# Fitting a nanobody to cystatin-B

The binder covers one face of a β-sheet on cystatin-B, a cysteine protease inhibitor, along with two neighbouring loops and the start of the chain. The surface mixes aromatic and aliphatic side chains with lysines and an arginine. All structures and binding outcomes here come from computation, and none has been measured.

Target: QVKAQLEEKENCKFDVFKAMSFKSQVVAGTNYFIKVHVGDDRFIHLRVFRSLPHENKPLSLAAYQANKAEHDELTYF

Starting nanobody: QVQLVESGGGLAKPGGSLRLSCVATGTIVSFNTAGWYRQAPGKDRELVAEISKEGSTYYADSVKGRFTISRDDAKNAVYLQMSDLKSEDTAVYYCNIAELILDDDDIYLNDYWGQGTRVTVSS

Modelled complex:
């Protein structure tokens, strides 16, 4: 759903891809802000958009912040 | 399996009030977002209101100031308080609950829909 979209943007494969936590924001649809562990001490924060559910559209990786640490807090970016 | 049980619909007069309830049963641990949608005869389904896990809300312009969405996580429930009802509010109202699944391998979303509850506003 989302992993492949990030792998395409980063032009690499992630052997470790574990979402740890998230925050959400409703905006005629939903932005999910997700902290993902990608191995070692490396984390990536994702912004994933979900359009209104009756539109039946897939999750979309809208933005991300690479090179995060474990204790970096999720923000609404 | 997760099932949504909607209630609270019925007949109301203009200016009246109704409170819709949507209770999720089954294996859902915690829903992340929820919303109410409606479909009037001969029209497309439209957004009425949304609420996030954190409690932020969004309302369609046509209901803003008259309807209030809320959630009770302890009961896995979502509510729509409808006030100052108008004939234009006549529709079947549907509850949607979304669960974001954080898996060891990817991120998934599960959507659940209720069967709808009819609201009729007539003089």
């Amino acid at each position: 759903q989302v992993k492949a979209q990030l792998e395409e943007k980063e032009n690499c494969k992630f052997d470790v891809f574990k979402a740890m936590s998230f925050k959400s924001q409703v905006v005629a649809g939903t932005n999910y802000f997700i902290k993902v562990h990608v191995g070692d001490d490396r984390f990536i924060h994702l912004r994933v958009f979900r359009s209104l559910p009756h539109e039946n559209k897939p999750l979309s990786l809208a933005a991300y912040q690479a090179n995060k640490a474990e204790h970096d807090e999720l923000t609404y970016f | 399996q997760v099932q949504l049980v909607e209630s609270g619909g019925g007949l109301a007069k203009p200016g009246g009030s109704l409170r819709l309830s949507c209770v999720a049963t089954g294996t859902i641990v915690s829903f992340n977002t929820a919303g109410w949608y409606r479909q009037a005869p001969g029209k497309d389904r439209e957004l009425v209101a949304e609420i996030s896990k954190e409690g932020s809300t969004y309302y369609a312009d046509s209901v803003k100031g008259r309807f209030t969405i809320s959630r009770d996580d302890a009961k896995n429930a979502v509510y729509l308080q409808m006030s100052d009802l108008k004939s234009e509010d006549t529709a079947v109202y549907y509850c949607n609950i979304a669960e974001l699944i954080l898996d060891d391998d990817d991120i998934y979303l599960n959507d659940y829909w209720g069967q709808g509850t009819r609201v009729t506003v007539s003089s």

Numbering runs sequentially along each chain, without an antibody scheme. Every change is in the binder, mostly in its CDR2 and CDR3 loops. Each mutant is built on the working design, initially the starting nanobody, and replaces it only if predicted to bind better. Otherwise its changes are dropped.

## 1. p.Ser52Ala/p.Asp105Tyr/p.Leu109Asp

In CDR2, Ser52 rests on target Ser24. In CDR3, Asp105 forms a salt bridge with target Lys3, and Leu109 lies against target Tyr32, Arg50 and Leu59.

Against the working design, this mutant's predicted binding is worse. Ala52 and Tyr105 only graze the target, while Asp109 pairs with target Arg50 but leaves Tyr32. The new salt bridge probably cannot repay the lost bridge and nonpolar packing.

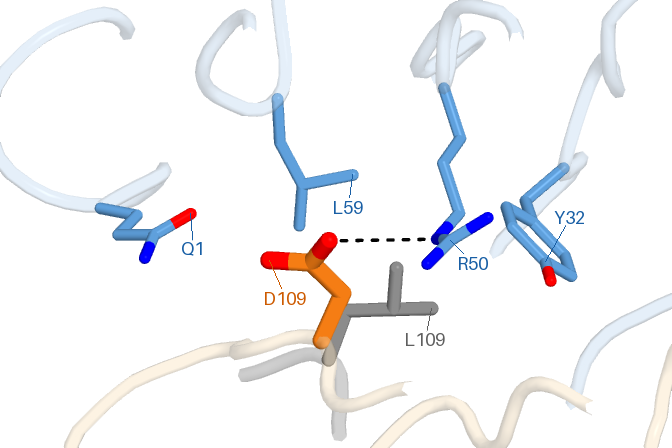
Binder change p.Leu109Asp beside target Tyr32, Arg50 and Leu59, with the old side chain gray, the new one orange and target residues blue. The close-ups each come from a single predicted structure, whose polar contacts are dashed; the text goes by what most predictions agree on, which may be fewer bonds.

## 2. p.Glu54Leu/p.Ser56Trp/p.Tyr58Trp

In CDR2, Glu54 touches target Lys23 and hydrogen-bonds to Ser24. Binder Ser56 brushes target Gln25 and Val26, while Tyr58 covers target Val26, Val27 and Ala28.

These changes sharply decrease predicted affinity, and no reliable complex emerges. Leucine cannot make the glutamate's hydrogen bonds, and two tryptophans may crowd the loop.

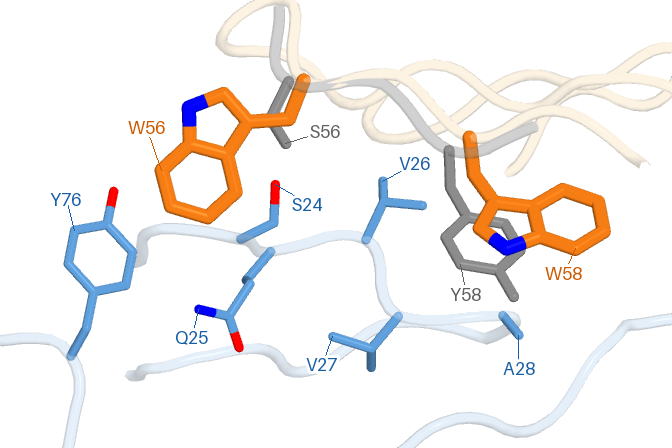
Changes p.Tyr58Trp and p.Ser56Trp near target Gln25, Val26, Val27 and Ala28.

## 3. p.Ile51Lys/p.Leu100Val/p.Asp104Ser

Binder Ile51 grazes target Val26, Leu100 sits on target Phe22 and Tyr32, and Asp104 pairs with target Lys18.

Binding is expected to decrease. The pose is uncertain, so contacts cannot explain why, though shorter reach toward the aromatic rings and a missing charge pair are plausible costs.

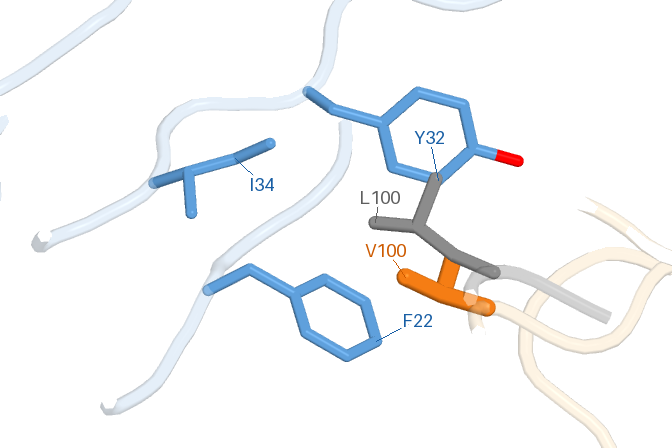
Change p.Leu100Val beside target Phe22, Tyr32 and Ile34.

## 4. p.Ile51Leu/p.Ser52Arg/p.Leu102His

Binder Ile51 skims target Val26, Ser52 meets target Ser24, and Leu102 lies on target Ala19 and Phe22.

Predicted engagement fades markedly, leaving no trustworthy pose. Arginine may be too large for the serine's place, and polar histidine may suit the nonpolar patch poorly.

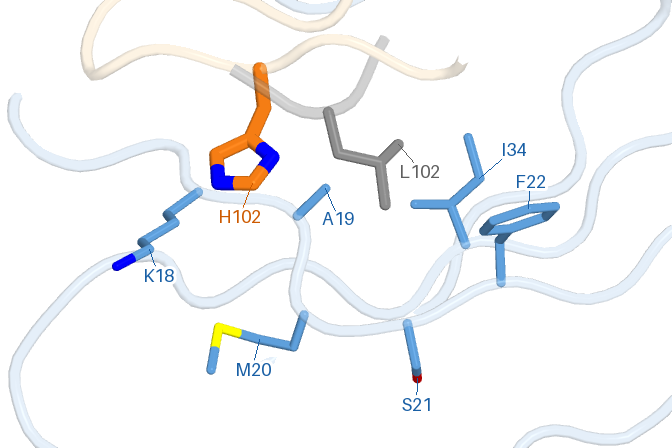
Change p.Leu102His near target Ala19, Ser21, Phe22 and Ile34.

## 5. p.Leu100Ile/p.Asp106Ser/p.Leu109Val

In CDR3, Leu100 contacts target Phe22 and Tyr32, and Leu109 contacts target Tyr32, Arg50 and Leu59. Binder Asp106 hydrogen-bonds to the backbone of target Gln1, Val2 and Lys3.

The binder becomes stickier in the prediction, and this mutant is now the working design. Ile100 and Val109 keep their predecessors' partners, while Ser106 makes no lasting contact. Elsewhere, binder Ser56 and Asp105 gain hydrogen bonds to the backbone of target Val26 and Phe17, respectively. Binder Thr33 leaves target Thr30 and Tyr32, and Leu102 leaves target Phe22. The loops may settle more comfortably, but no single change can be credited.

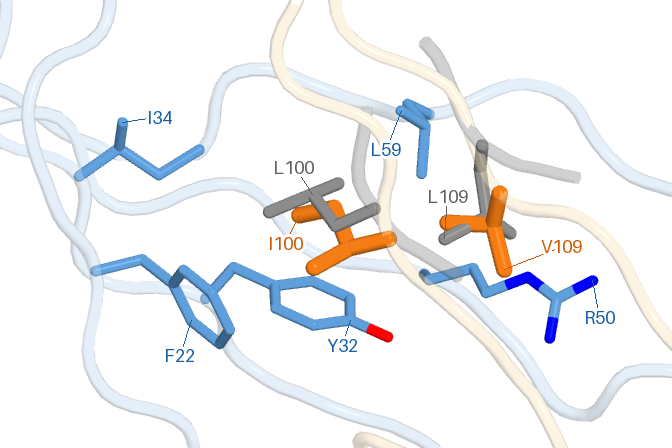
Changes p.Leu109Val and p.Leu100Ile among target Phe22, Tyr32, Ile34, Arg50 and Leu59.

## 6. p.Asn32Ile/p.Tyr58Phe/p.Asp105Phe

In CDR1, Asn32 touches target Phe22. Binder Tyr58 covers target Val26 through Ala28, and Asp105 pairs with target Lys3 while bonding to Phe17 backbone to backbone.

Honestly, this looks like a big step backward for predicted binding. Ile32 and Phe58 keep the same partners, and Phe105 spreads over target Lys3, Asp15, Val16 and Phe17. However, the salt bridge disappears, as does binder Ser56's hydrogen bond. Extra nonpolar contact apparently fails to make up for them.

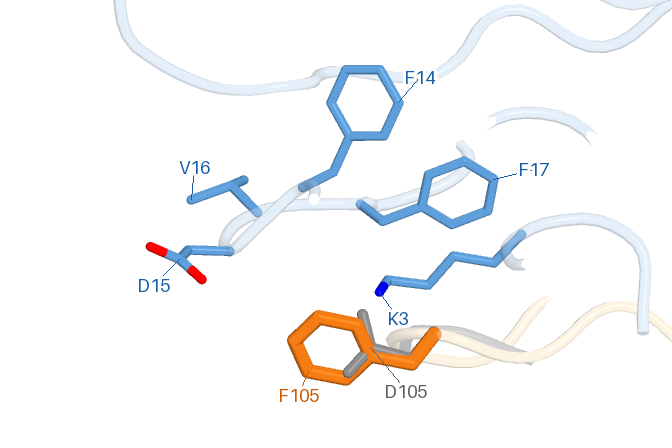
Change p.Asp105Phe beside target Lys3, Asp15, Val16 and Phe17.

## 7. p.Leu102Asp/p.Asp104Phe/p.Asp105Trp

Binder Leu102 now rests on target Ala19 and Ser21, Asp104 brushes target Phe17 and Lys18, and Asp105 holds target Lys3 and Phe17.

Predicted binding is judged much worse, with no dependable pose. The changes put charge on a largely nonpolar patch and remove it near two lysines, probably a mismatch in both places.

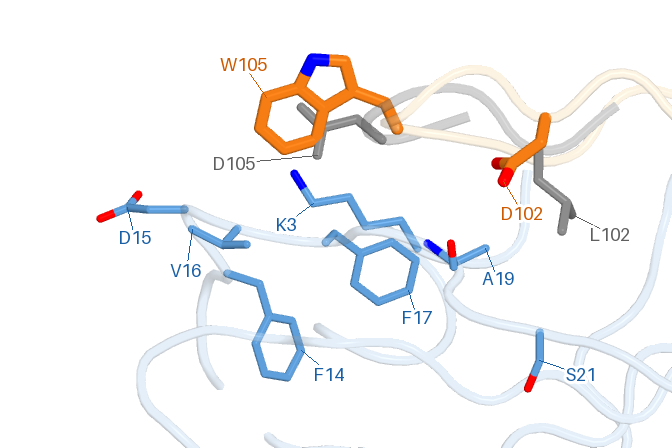
Changes p.Leu102Asp and p.Asp105Trp near target Lys3, Phe17, Ala19 and Ser21.

## 8. p.Ser52Pro/p.Tyr58Phe/p.Ile107Ala

Binder Ser52 touches target Ser24, Tyr58 covers target Val26 through Ala28, and Ile107 sits against target Ala19 and Ile34.

Computed affinity drops steeply, and the binder cannot be placed with confidence. Proline may distort CDR2, while alanine would leave a gap over the target's sheet.

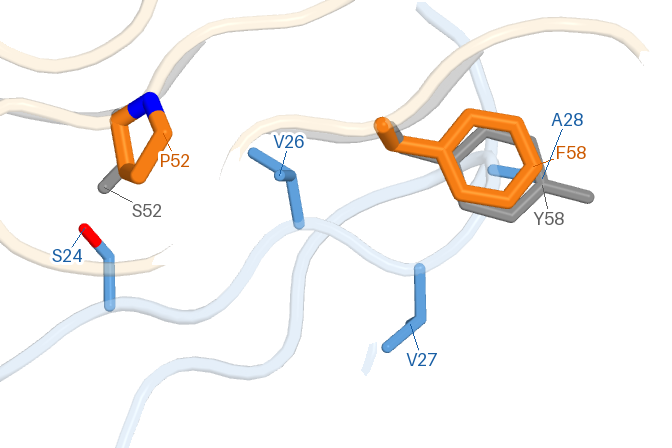
Changes p.Tyr58Phe and p.Ser52Pro near target Ser24, Val26, Val27 and Ala28.

## 9. p.Asn32Ser/p.Ser56Asp/p.Ile100Val

Binder Asn32 meets target Phe22, Ser56 bonds to the target's Val26 backbone, and Ile100 contacts target Phe22 and Tyr32.

Binding is expected to fall below the working design's. All three replacements keep those interactions, and Asp56 also leans on target Val26, though binder Glu54 loses its packing against target Ser24. The contacts explain little here; the smaller valine may simply fit less snugly.

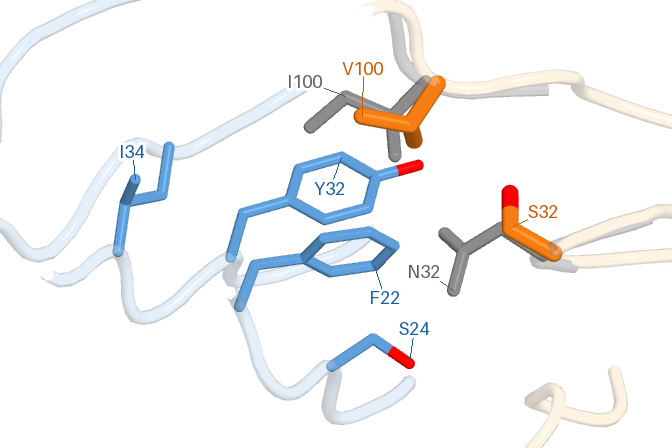
Changes p.Ile100Val and p.Asn32Ser beside target Phe22, Ser24, Tyr32 and Ile34.

## 10. p.Ile51Val/p.Lys53Phe/p.Tyr58Trp

In CDR2, Ile51 and Lys53 only skim target Val26 and Ser24, respectively, while Tyr58 covers target Val26 through Ala28.

Engagement likely fades, according to the prediction. The new side chains keep the same partners, but binder Glu50 loses its packing and hydrogen bond with target Ala28, and framework Arg45 stops packing against target His54. The larger ring may nudge the binder out of position.

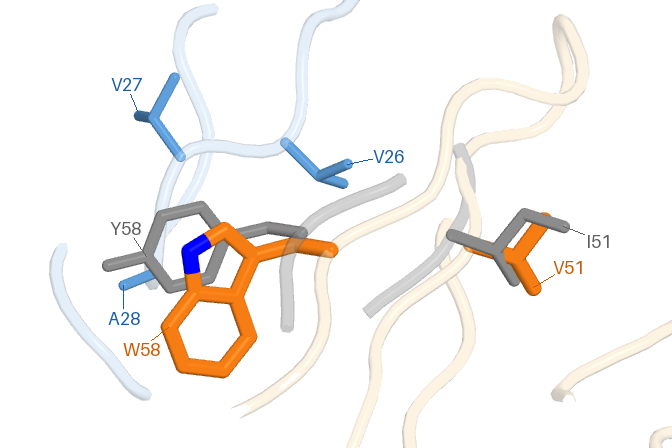
Changes p.Tyr58Trp and p.Ile51Val near target Val26, Val27 and Ala28.

## 11. p.Glu54Arg/p.Ser56Arg/p.Ile100Pro

Binder Glu54 touches target Lys23 and bonds to Ser24. Binder Ser56 bonds to the target's Val26 backbone, and Ile100 lies on target Phe22 and Tyr32.

The modelled binder is far less sticky and finds no convincing pose. Two arginines near target Lys23 could be repelled, and proline could bend CDR3.

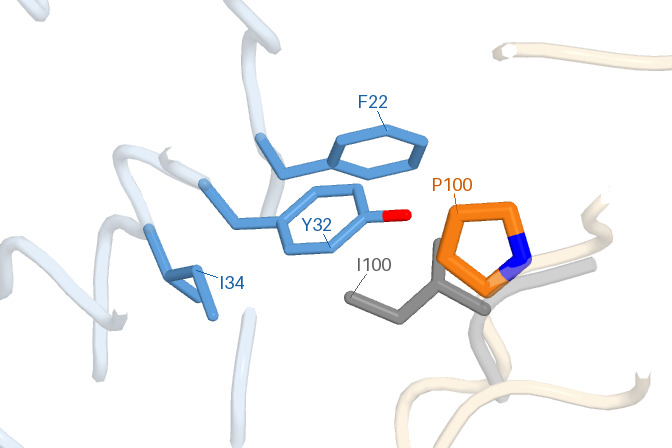
Change p.Ile100Pro beside target Phe22, Tyr32 and Ile34.

## 12. p.Ile51Trp/p.Ile100Leu/p.Leu102Phe

Binder Ile51 grazes target Val26, Ile100 contacts target Phe22 and Tyr32, and Leu102 rests on target Ala19 and Ser21.

This looks like an improvement in predicted binding, and it becomes the working design. The restored Leu100 adds target Ile34, and Phe102 spans target Ala19, Ser21, Phe22 and Ile34. Trp51 remains peripheral, and binder Asp105 loses its backbone bond to target Phe17. Fuller coverage of the nonpolar sheet is a likely reason, although the three changes cannot be separated.

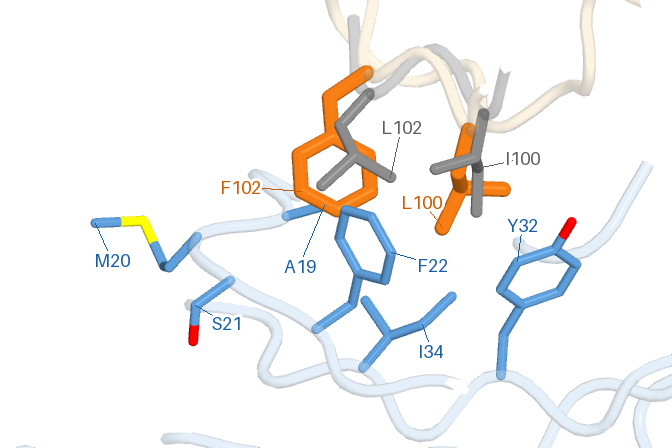
Changes p.Leu102Phe and p.Ile100Leu over target Ala19, Ser21, Phe22, Tyr32 and Ile34.

## 13. p.Thr33Asn/p.Glu50Thr/p.Glu54Asp

Binder Thr33 touches target Val26. Binder Glu50 contacts target Val26 and Ala28 and hydrogen-bonds to the Ala28 and Gly29 backbone, while Glu54 touches target Lys23 and bonds to Ser24.

Predicted binding is judged far worse. Hydrogen bonds appear from Asn33 to target Ser24 and Tyr32, from Asp54 to target Tyr76, and from binder Ser52 to target Ser24. Yet Thr50 keeps only target Val26, Asp54 leaves target Ser24, and binder Leu47, Phe102 and Ile107 each lose a contact. The shorter side chains probably cannot reach the original backbone anchors.

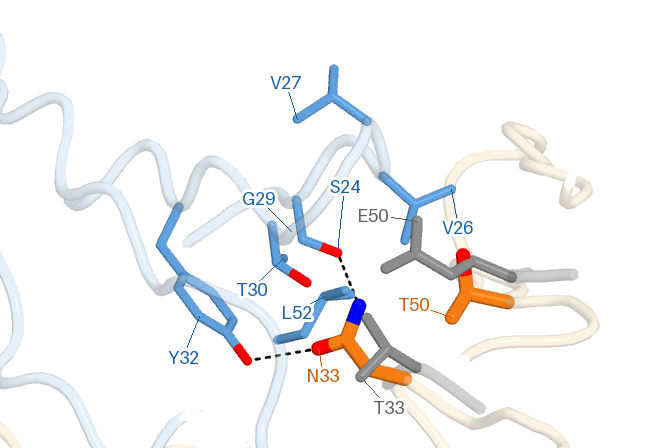
Changes p.Glu50Thr and p.Thr33Asn near target Ser24, Val26, Gly29 and Tyr32.

## 14. p.Leu100Ile/p.Phe102Ala/p.Asp111Gln

In CDR3, Leu100 and Phe102 together cover target Ala19, Ser21, Phe22, Tyr32 and Ile34, and Asp111 pairs with target Arg50.

Predicted affinity decreases greatly, and the pose becomes unreliable. Ile100 was tolerated earlier, so the missing ring and lost charge are the likelier causes.

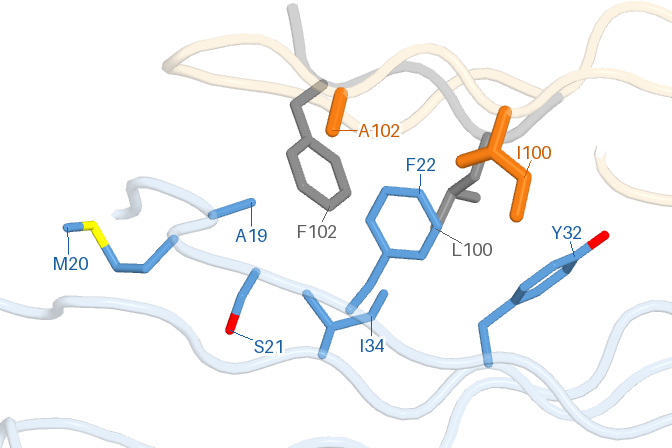
Changes p.Phe102Ala and p.Leu100Ile over target Ala19, Phe22, Tyr32 and Ile34.

## 15. p.Ser56Gln/p.Thr57Met/p.Val109Thr

Binder Ser56 touches target Gln25 and bonds to the Val26 backbone, Thr57 brushes target Val26, and Val109 meets target Tyr32, Arg50 and Leu59.

Binding is expected to decrease substantially. Gln56 loses the hydrogen bond, Met57 makes no stable contact, and Thr109 keeps the valine's partners. Binder Glu50 trades its bonds to target Ala28 and Gly29 for one to Thr30. A loosened grip on this loop may be responsible, along with a hydroxyl in a mostly nonpolar site.

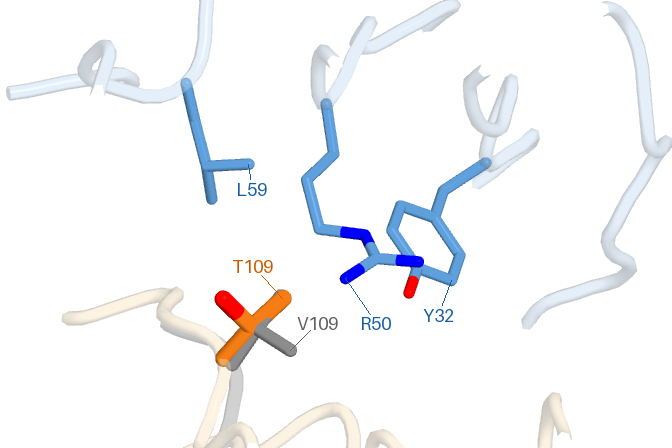
Change p.Val109Thr beside target Tyr32, Arg50 and Leu59.

## 16. p.Glu50Leu/p.Ile107Leu/p.Asp111Lys

Binder Glu50 bonds to the backbone of target Ala28 and Gly29, Ile107 contacts target Ala19 and Ile34, and Asp111 pairs with target Arg50.

Modelled engagement fades severely, with no credible pose. Leu50 cannot accept those hydrogen bonds, and Lys111 would likely repel the target's arginine.

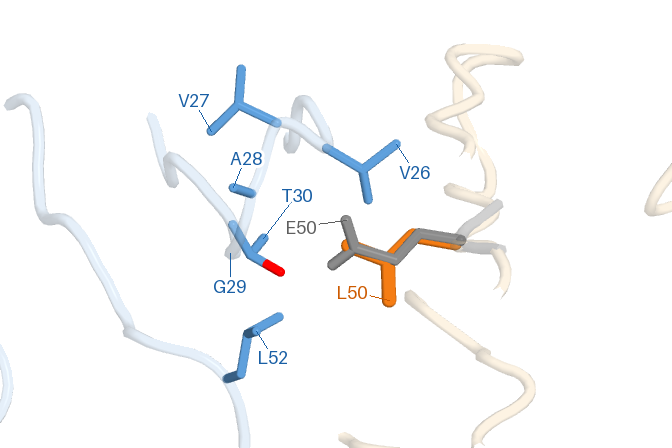
Change p.Glu50Leu near target Val26, Ala28, Gly29 and Thr30.

## The resulting design

Mutant 12 is the best overall, with a confidently modelled interface and far better predicted binding than the start. Its net changes are p.Ile51Trp/p.Leu102Phe/p.Asp106Ser/p.Leu109Val.

Final nanobody: QVQLVESGGGLAKPGGSLRLSCVATGTIVSFNTAGWYRQAPGKDRELVAEWSKEGSTYYADSVKGRFTISRDDAKNAVYLQMSDLKSEDTAVYYCNIAELIFDDDSIYVNDYWGQGTRVTVSS

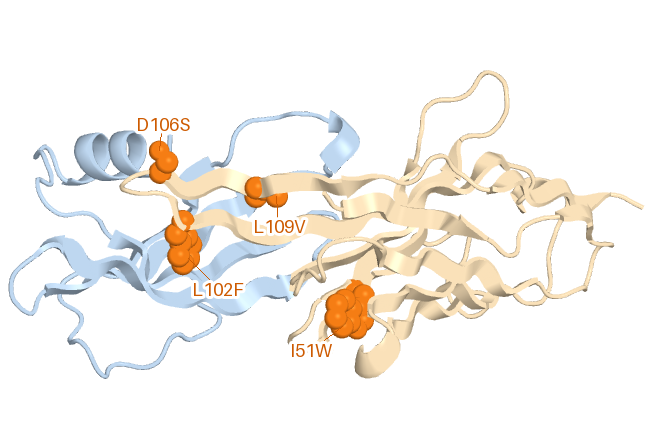
The whole final complex, with the target pale blue, the binder pale orange and side chains that differ from the start as orange spheres.

## What this target wants

Because changes always arrive together, each preference is an inference. Over target Ala19, Phe22, Tyr32, Ile34 and Leu59, the predictions favor nonpolar CDR3 side chains: Leu or Ile at 100, Phe at 102, Ile at 107 and Val at 109. They also favor binder Asp105 and Asp111 opposite target Lys3 and Arg50.

Along target Ser24 through Gly29, they favor hydrogen bonds from binder Glu50, Glu54 and Ser56, with small Ser52 nearby and Tyr58 covering the loop. Framework Tyr37, Arg45 and Trp113 contact the target's Pro53 and His54 patch, but are never varied.

The predictions disfavor polar or very small residues over the nonpolar sheet, positive charge facing the target's basic residues, prolines at binder positions 52 and 100, and trading a salt bridge or backbone anchor for bulk.